The target is an AraC family transcriptional regulator from Phytoactinopolyspora.

Target sequence: MLDDAIGPDGQPVPDLELDLDVPDYVEHALRIIHKNPTEVISTAQLAQQVSIGERSLQLRFKRHLGVTPMAYVRAVRLDRIREILIDSRPGHGPTLDRISREWGFNHYGHFAAEYRNRFGERPNETLRRRPDATAT

Starting nanobody, numbered sequentially along its chain: QVKLEESGGGLVQAGRSLRLSCAASEHLSDIILMGWFRQAPGKERESVAVIIIGGGSTSYADSVKGRFTISRDNAKKTLYLQMNSLKPEDTAVYYCAAKRVDRPGGKSWGQGTQVTVSS

The predicted pose of the binder on its target:
Amino acid sequence: MLDDAIGPDGQPVPDLELDLDVPDYVEHALRIIHKNPTEVISTAQLAQQVSIGERSLQLRFKRHLGVTPMAYVRAVRLDRIREILIDSRPGHGPTLDRISREWGFNHYGHFAAEYRNRFGERPNETLRRRPDATAT
Amino acid sequence: QVKLEESGGGLVQAGRSLRLSCAASEHLSDIILMGWFRQAPGKERESVAVIIIGGGSTSYADSVKGRFTISRDNAKKTLYLQMNSLKPEDTAVYYCAAKRVDRPGGKSWGQGTQVTVSS
């Protein structure tokens, strides 16, 4: 029934049944992150909320999800920001500095680089384009 | 309610390639996993590849490892399955699926796209 999330080389893999085969506290941590990603400001805080040590949470996120907890949080934040930018009018959207700070990015340059790495375009380029309402 | 729609299937010769796409009809910020599954005639549906959306980690069935690549265009919210070196045993209906963070009722499935690999 339970498949370990460790692949044949000892590296972590996702559950092939389209379900995370992870400890309950990792699933709880994921629910916390996705519900309010701006409220998760550190791995230590998140670990405390799910009643586990910070190091253990780091290891489990790396093992089962392939990233650190805060890297996962930032990815969720970036996805939320992009959806806001796509839904805004081109040329009339929120200031990028303000939205990046609202979503917990302290340095605009770092935010813009992370955004570009994830989406292949800069945040202001997203604002200049019409929203892509379909994949065609 | 998430609606998924697959495309890119068809008839192809063995040894050739196809790329499947799966488009989502709605905002998907709470998706944690996406994957491709397939069902051959007379067989049970099986996992092909899964990707964790937040971290990008991937997993593959042994039968497709090294030949298939799952990926997601985060900007377009589109899931892809690149299928190289296709074999007749890859013939199946391919389904896209997504799991949201909410466990009860958190899985969504597409209608499927047929892939037929001829010798």

Every structure here, and every gain, loss or neutral effect, is a computational estimate rather than a measurement.

Is I32K predicted to be deleterious to binding? Yes, deleterious, so the starting design remains the running best. The binder's Ile32, in CDR1, rests against the target's His34, whereas the lysine variant cannot be placed reliably on the target. A flexible, charged side chain is probably a poor substitute for this nonpolar contact.

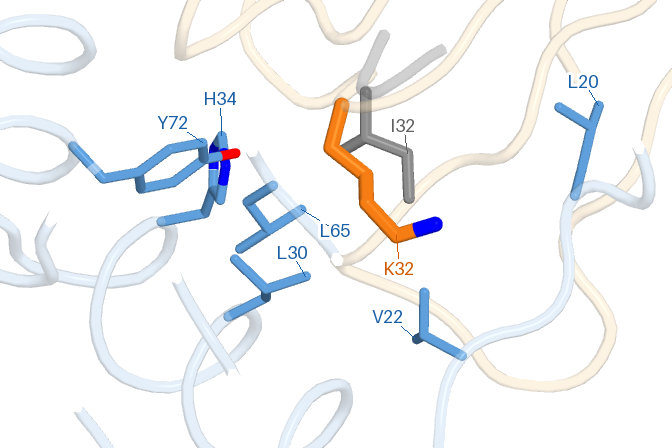
I32K, with the old side chain gray, the new one orange, and target residues including Leu30, His34 and Tyr72 blue. Dashes in these pictures mark polar contacts in a single prediction; the text goes by what most predictions agree on, which may be fewer bonds.

True or false: relative to the running best, G54W/G55Q would favor predicted binding? False; it is about unchanged, and neither swap is kept. In a different pose, CDR2's Trp54 lies against the target's Val67, Tyr72, Ala75 and Arg118, a surface glycine hardly reaches. Gln55 makes only glancing contact, as its predecessor does. The separate effects of the two swaps cannot be told apart.

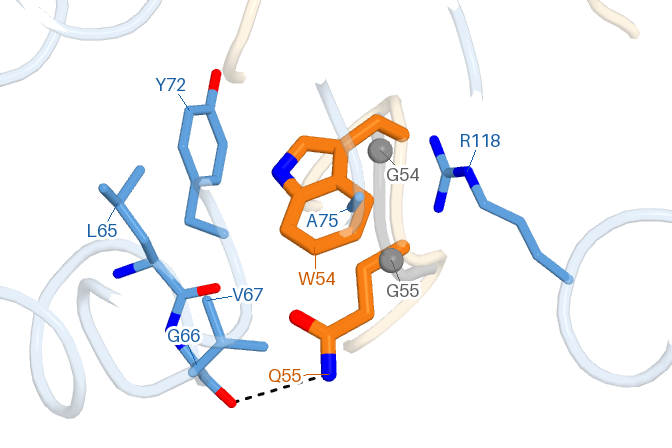
G54W/G55Q near target Leu65, Val67, Tyr72 and Arg118, with the old binder overlaid on the new pose.

Is the A97V variant expected to bind less or more avidly than the running best? About equally avidly, so alanine stays. Both side chains meet the target's Leu18 from the base of CDR3, and valine's extra carbons find no new partner.

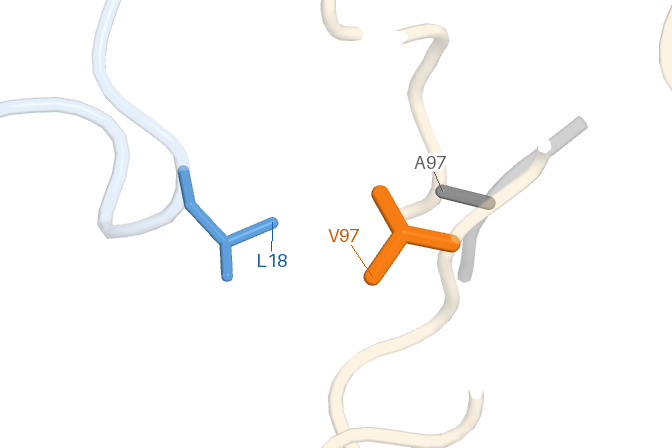
A97V beside target Leu18.

Does V50A harm modelled binding? No, it is neutral and is not adopted. CDR2's Val50 leans on the target's Leu16, while the shorter alanine only grazes Leu20. The pose shifts, and among other changes binder Arg72 gains a salt bridge to target Asp79, which may offset the lost packing.

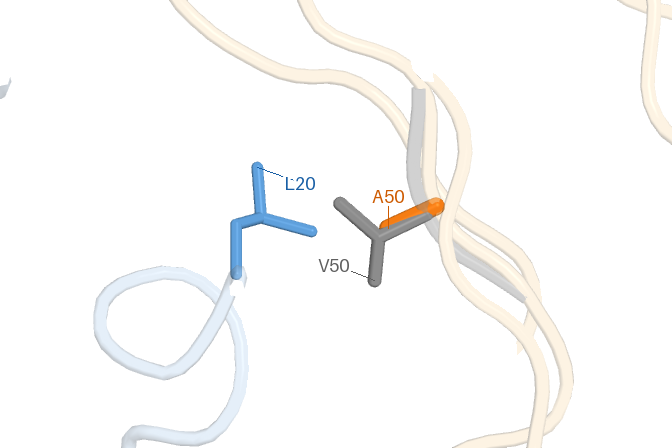
V50A near target Leu20, with the old binder overlaid on the new pose.

True or false: R103G would improve computed binding? False; binding is essentially unaffected, and arginine stays. Glycine gives up the salt bridge from CDR3 to the target's Glu27 and merely brushes Arg31. That charge pair seems to contribute little, as is common where water competes for the charges.

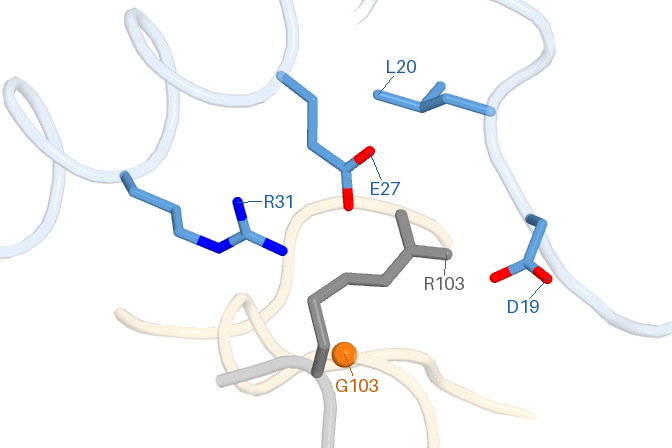
R103G with target Asp19, Leu20, Glu27 and Arg31.

Would you expect the S59N/V101I variant to bind less or more avidly? More avidly, by prediction, and it becomes the running best. In CDR2, Ser59's contact with target Leu16 disappears, and asparagine finds no lasting replacement. In CDR3, Ile101 keeps valine's contacts with target Arg31 and His34, reaches Glu27, and adds a backbone hydrogen bond to Arg31. Binder Ser29 meanwhile lets go of target His34 and Arg80. Isoleucine's longer reach along the helix is a plausible cause, but neither swap is tested alone.

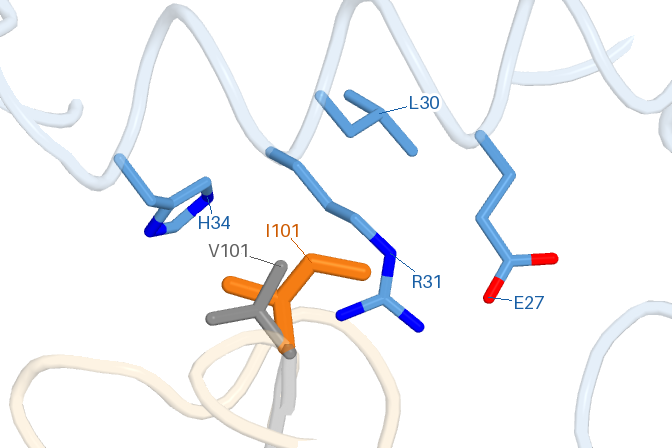
V101I with target Glu27, Leu30, Arg31 and His34.

Is D30T deleterious to predicted binding? Yes, and it is discarded. CDR1's Asp30 forms a salt bridge with the target's Arg80, while uncharged threonine holds no stable contact. Binder Asn74 also loses its packing against target Arg118, and binder Ile101 its backbone hydrogen bond, so the cost may extend beyond the missing charge.

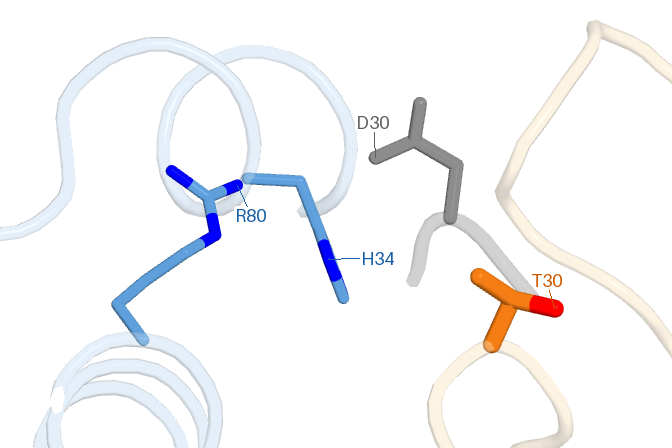
D30T with target His34 and Arg80.

True or false: A97P would favor modelled binding? False; it disfavors it, so alanine stays again. Ala97 now only skims target Leu18, and proline settles against Leu20. Binder Ser29 regains its hydrogen bond to target His34, but the salt bridges from binder Asp30 and Lys77 to target Arg80 and Glu83 vanish. Proline, rigid and lacking a backbone NH, may distort the strand leading into CDR3.

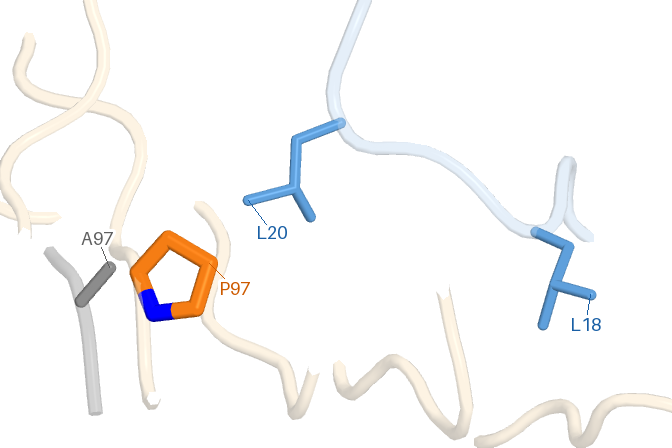
A97P with target Leu18 and Leu20.

Is the I32N variant predicted to bind less or more avidly than the running best? Far less avidly, and it is dropped. Isoleucine's contact with target His34 again gives way to a complex with no dependable pose. Since neutral asparagine fails as well as lysine, the likely problem is the loss of hydrophobic bulk rather than charge alone.

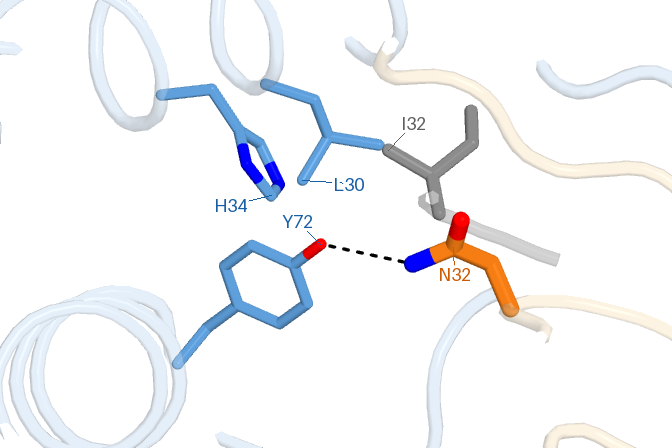
I32N with target Leu30, His34 and Tyr72.

Does I53Q weaken computed binding? Yes, so isoleucine is retained. CDR2's Ile53 hydrogen-bonds through its backbone to target Arg118. Glutamine instead contacts His34 and bonds to Asp79 as the pose shifts. Binder Ser57 gains a bond to target Leu65, but binder Asp30 and Asn74 lose their hold on target Arg80 and Arg118. The new contacts apparently do not repay those displaced.

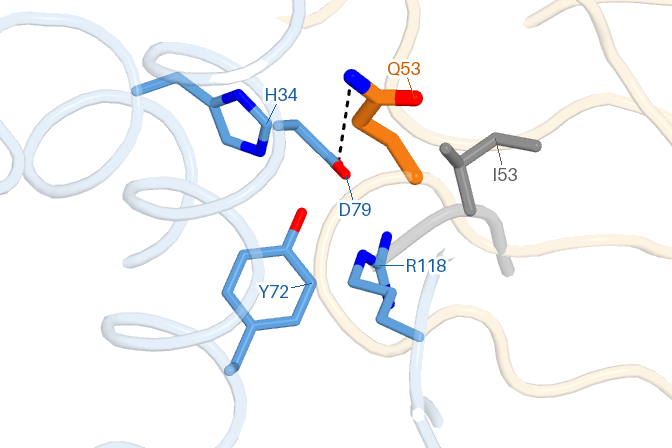
I53Q with target His34, Tyr72, Asp79 and Arg118.

True or false: P104Q would strengthen predicted binding? False; it stays about level, and the swap is left behind. CDR3's Pro104 has only a faint contact with target Arg31, and glutamine has no consistent partner. The binder's Asp30 salt bridge and Ile101 backbone bond both disappear, suggesting that neither is indispensable.

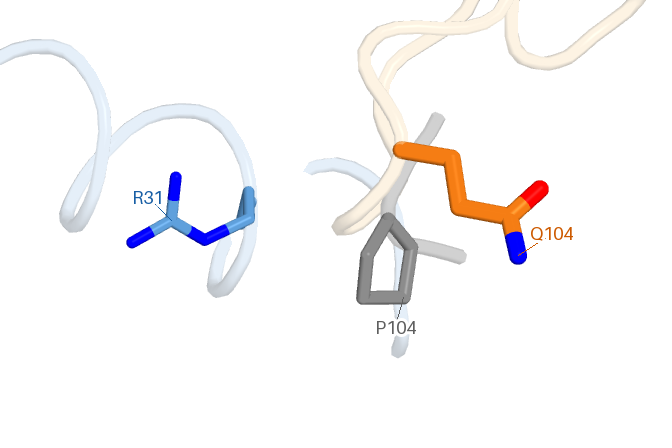
P104Q near target Arg31.

How does P104T compare in expected binding, less avid or more? About equally avid, so this step also leaves proline in place. Threonine gives up the light touch on target Arg31. The binder again loses Ile101's backbone bond, while its Ser57 gains a hydrogen bond to the backbone of target His64. Position 104 looks peripheral.

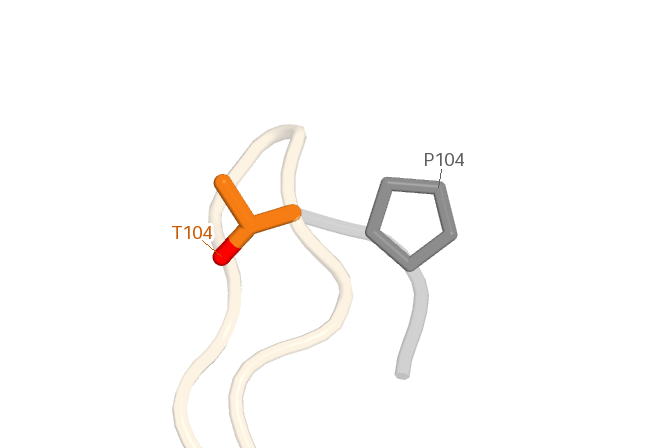
P104T, with the old binder overlaid on the new pose and no target residue close enough to draw.

Is L28V deleterious to modelled binding? No; it is advantageous and joins the running best. Neither leucine nor valine at this CDR1 position keeps contact with the target, so local contacts do not explain the gain. The pose shifts and binder Lys99 forms a salt bridge with target Asp21, which hints at an indirect effect through loop shape.

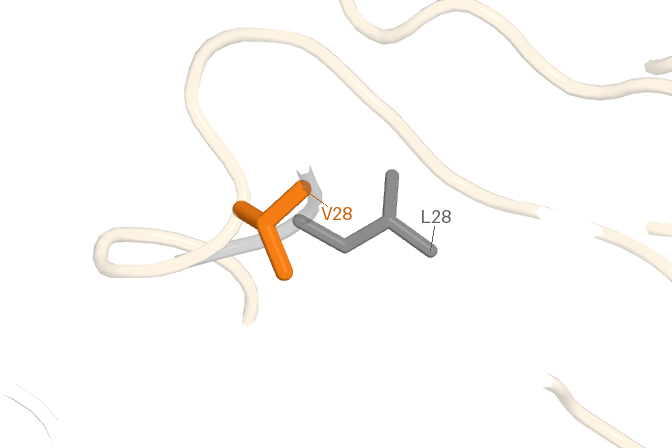
L28V, with no target residue near enough to show.

True or false: A98I would favor predicted binding? False; it strongly disfavors it and is rejected. CDR3's Ala98 just grazes target Leu20, and isoleucine makes no persistent contact. Binder His27 and Asp30 gain contacts with target Glu83 and His34, respectively, while binder Lys77 loses its salt bridge to Glu83. These changes hardly explain so large a drop; the bulkier residue may disturb the nanobody's own packing.

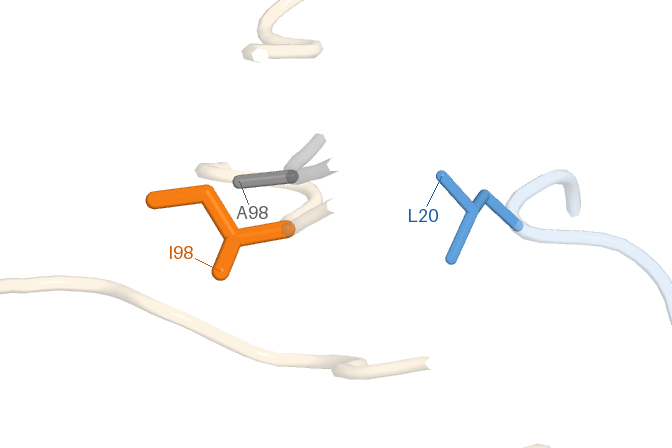
A98I near target Leu20.

Is the I101T variant computed to bind less or more avidly? Much less avidly, so isoleucine stays. Ile101 now spans the target's Glu27, Leu30, Arg31 and His34, with a backbone bond to Arg31. Threonine retains only the packing against Arg31 and His34, and new contacts from binder Pro104 and Gly105 do not rescue it. This helix face appears to prefer a larger nonpolar partner.

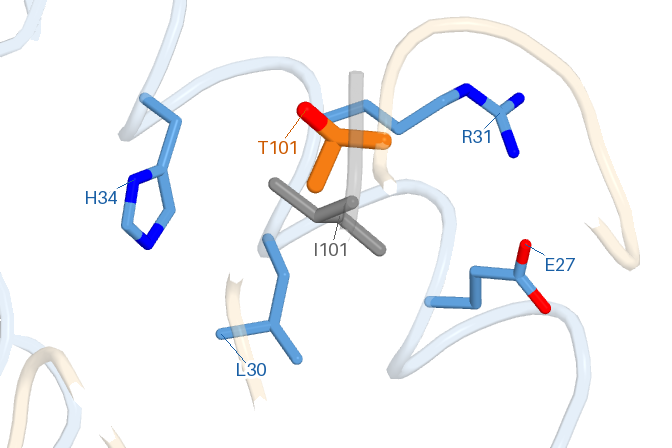
I101T with target Glu27, Leu30, Arg31 and His34.

Is G54Y harmful to predicted binding? No; it is advantageous and is carried forward. Where glycine scarcely reaches the target's Tyr72, Ala75 and Arg118, tyrosine nestles against these and against His34, Val76 and Asp79, also hydrogen-bonding to Asp79. A ring with a polar tip seems to suit this mixed surface. The earlier tryptophan makes no such bond, though it comes with G55Q in a different background.

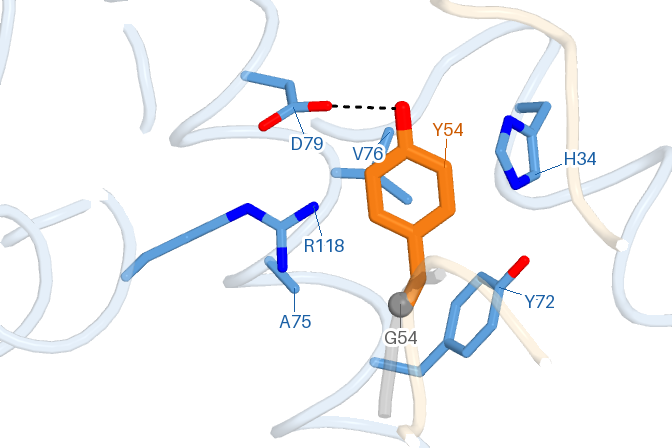
G54Y with target His34, Tyr72, Ala75, Val76, Asp79 and Arg118.

The best design overall is L28V/G54Y/S59N/V101I. It is predicted to bind far better than the start, with a confidently modelled interface.

Final sequence: QVKLEESGGGLVQAGRSLRLSCAASEHVSDIILMGWFRQAPGKERESVAVIIIYGGSTNYADSVKGRFTISRDNAKKTLYLQMNSLKPEDTAVYYCAAKRIDRPGGKSWGQGTQVTVSS

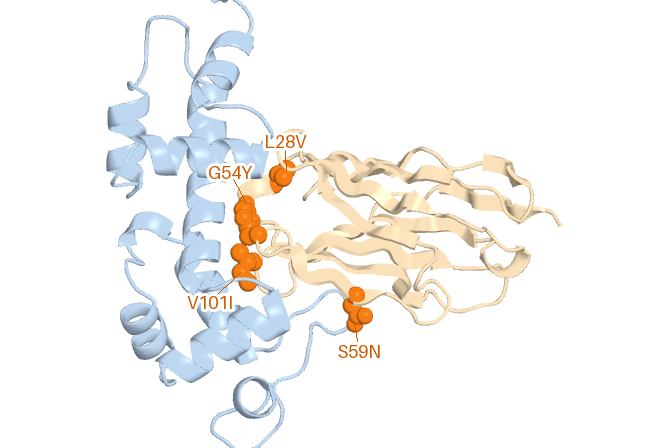
The whole final complex, with the target pale blue, the binder pale orange and the side chains that differ from the start as orange spheres.

The predictions favor a binder that covers the target helix around Leu30 and His34 with hydrophobic side chains, here isoleucine at positions 32 and 101. They also favor tyrosine at binder position 54, filling the space by target Tyr72 and Val76 while bonding to Asp79, and valine over leucine at position 28, away from direct contact.

Around this core, the binder's nonpolar Leu33, Phe37, Val50 and Ile52 meet the target's loop leucines 16, 18 and 20. Complementary charges complete the modelled interface: binder Asp30 pairs with target Arg80, Lys77 with Glu83, Lys99 with Asp21 and Glu27, and Lys107 with Asp21.

In the binder, the predictions argue against polar replacements at 32, 53 and 101, threonine in place of Asp30, proline at 97 and a bulky residue at 98. The swaps tried at 50, 103 and 104 make little difference, so those positions appear more forgiving.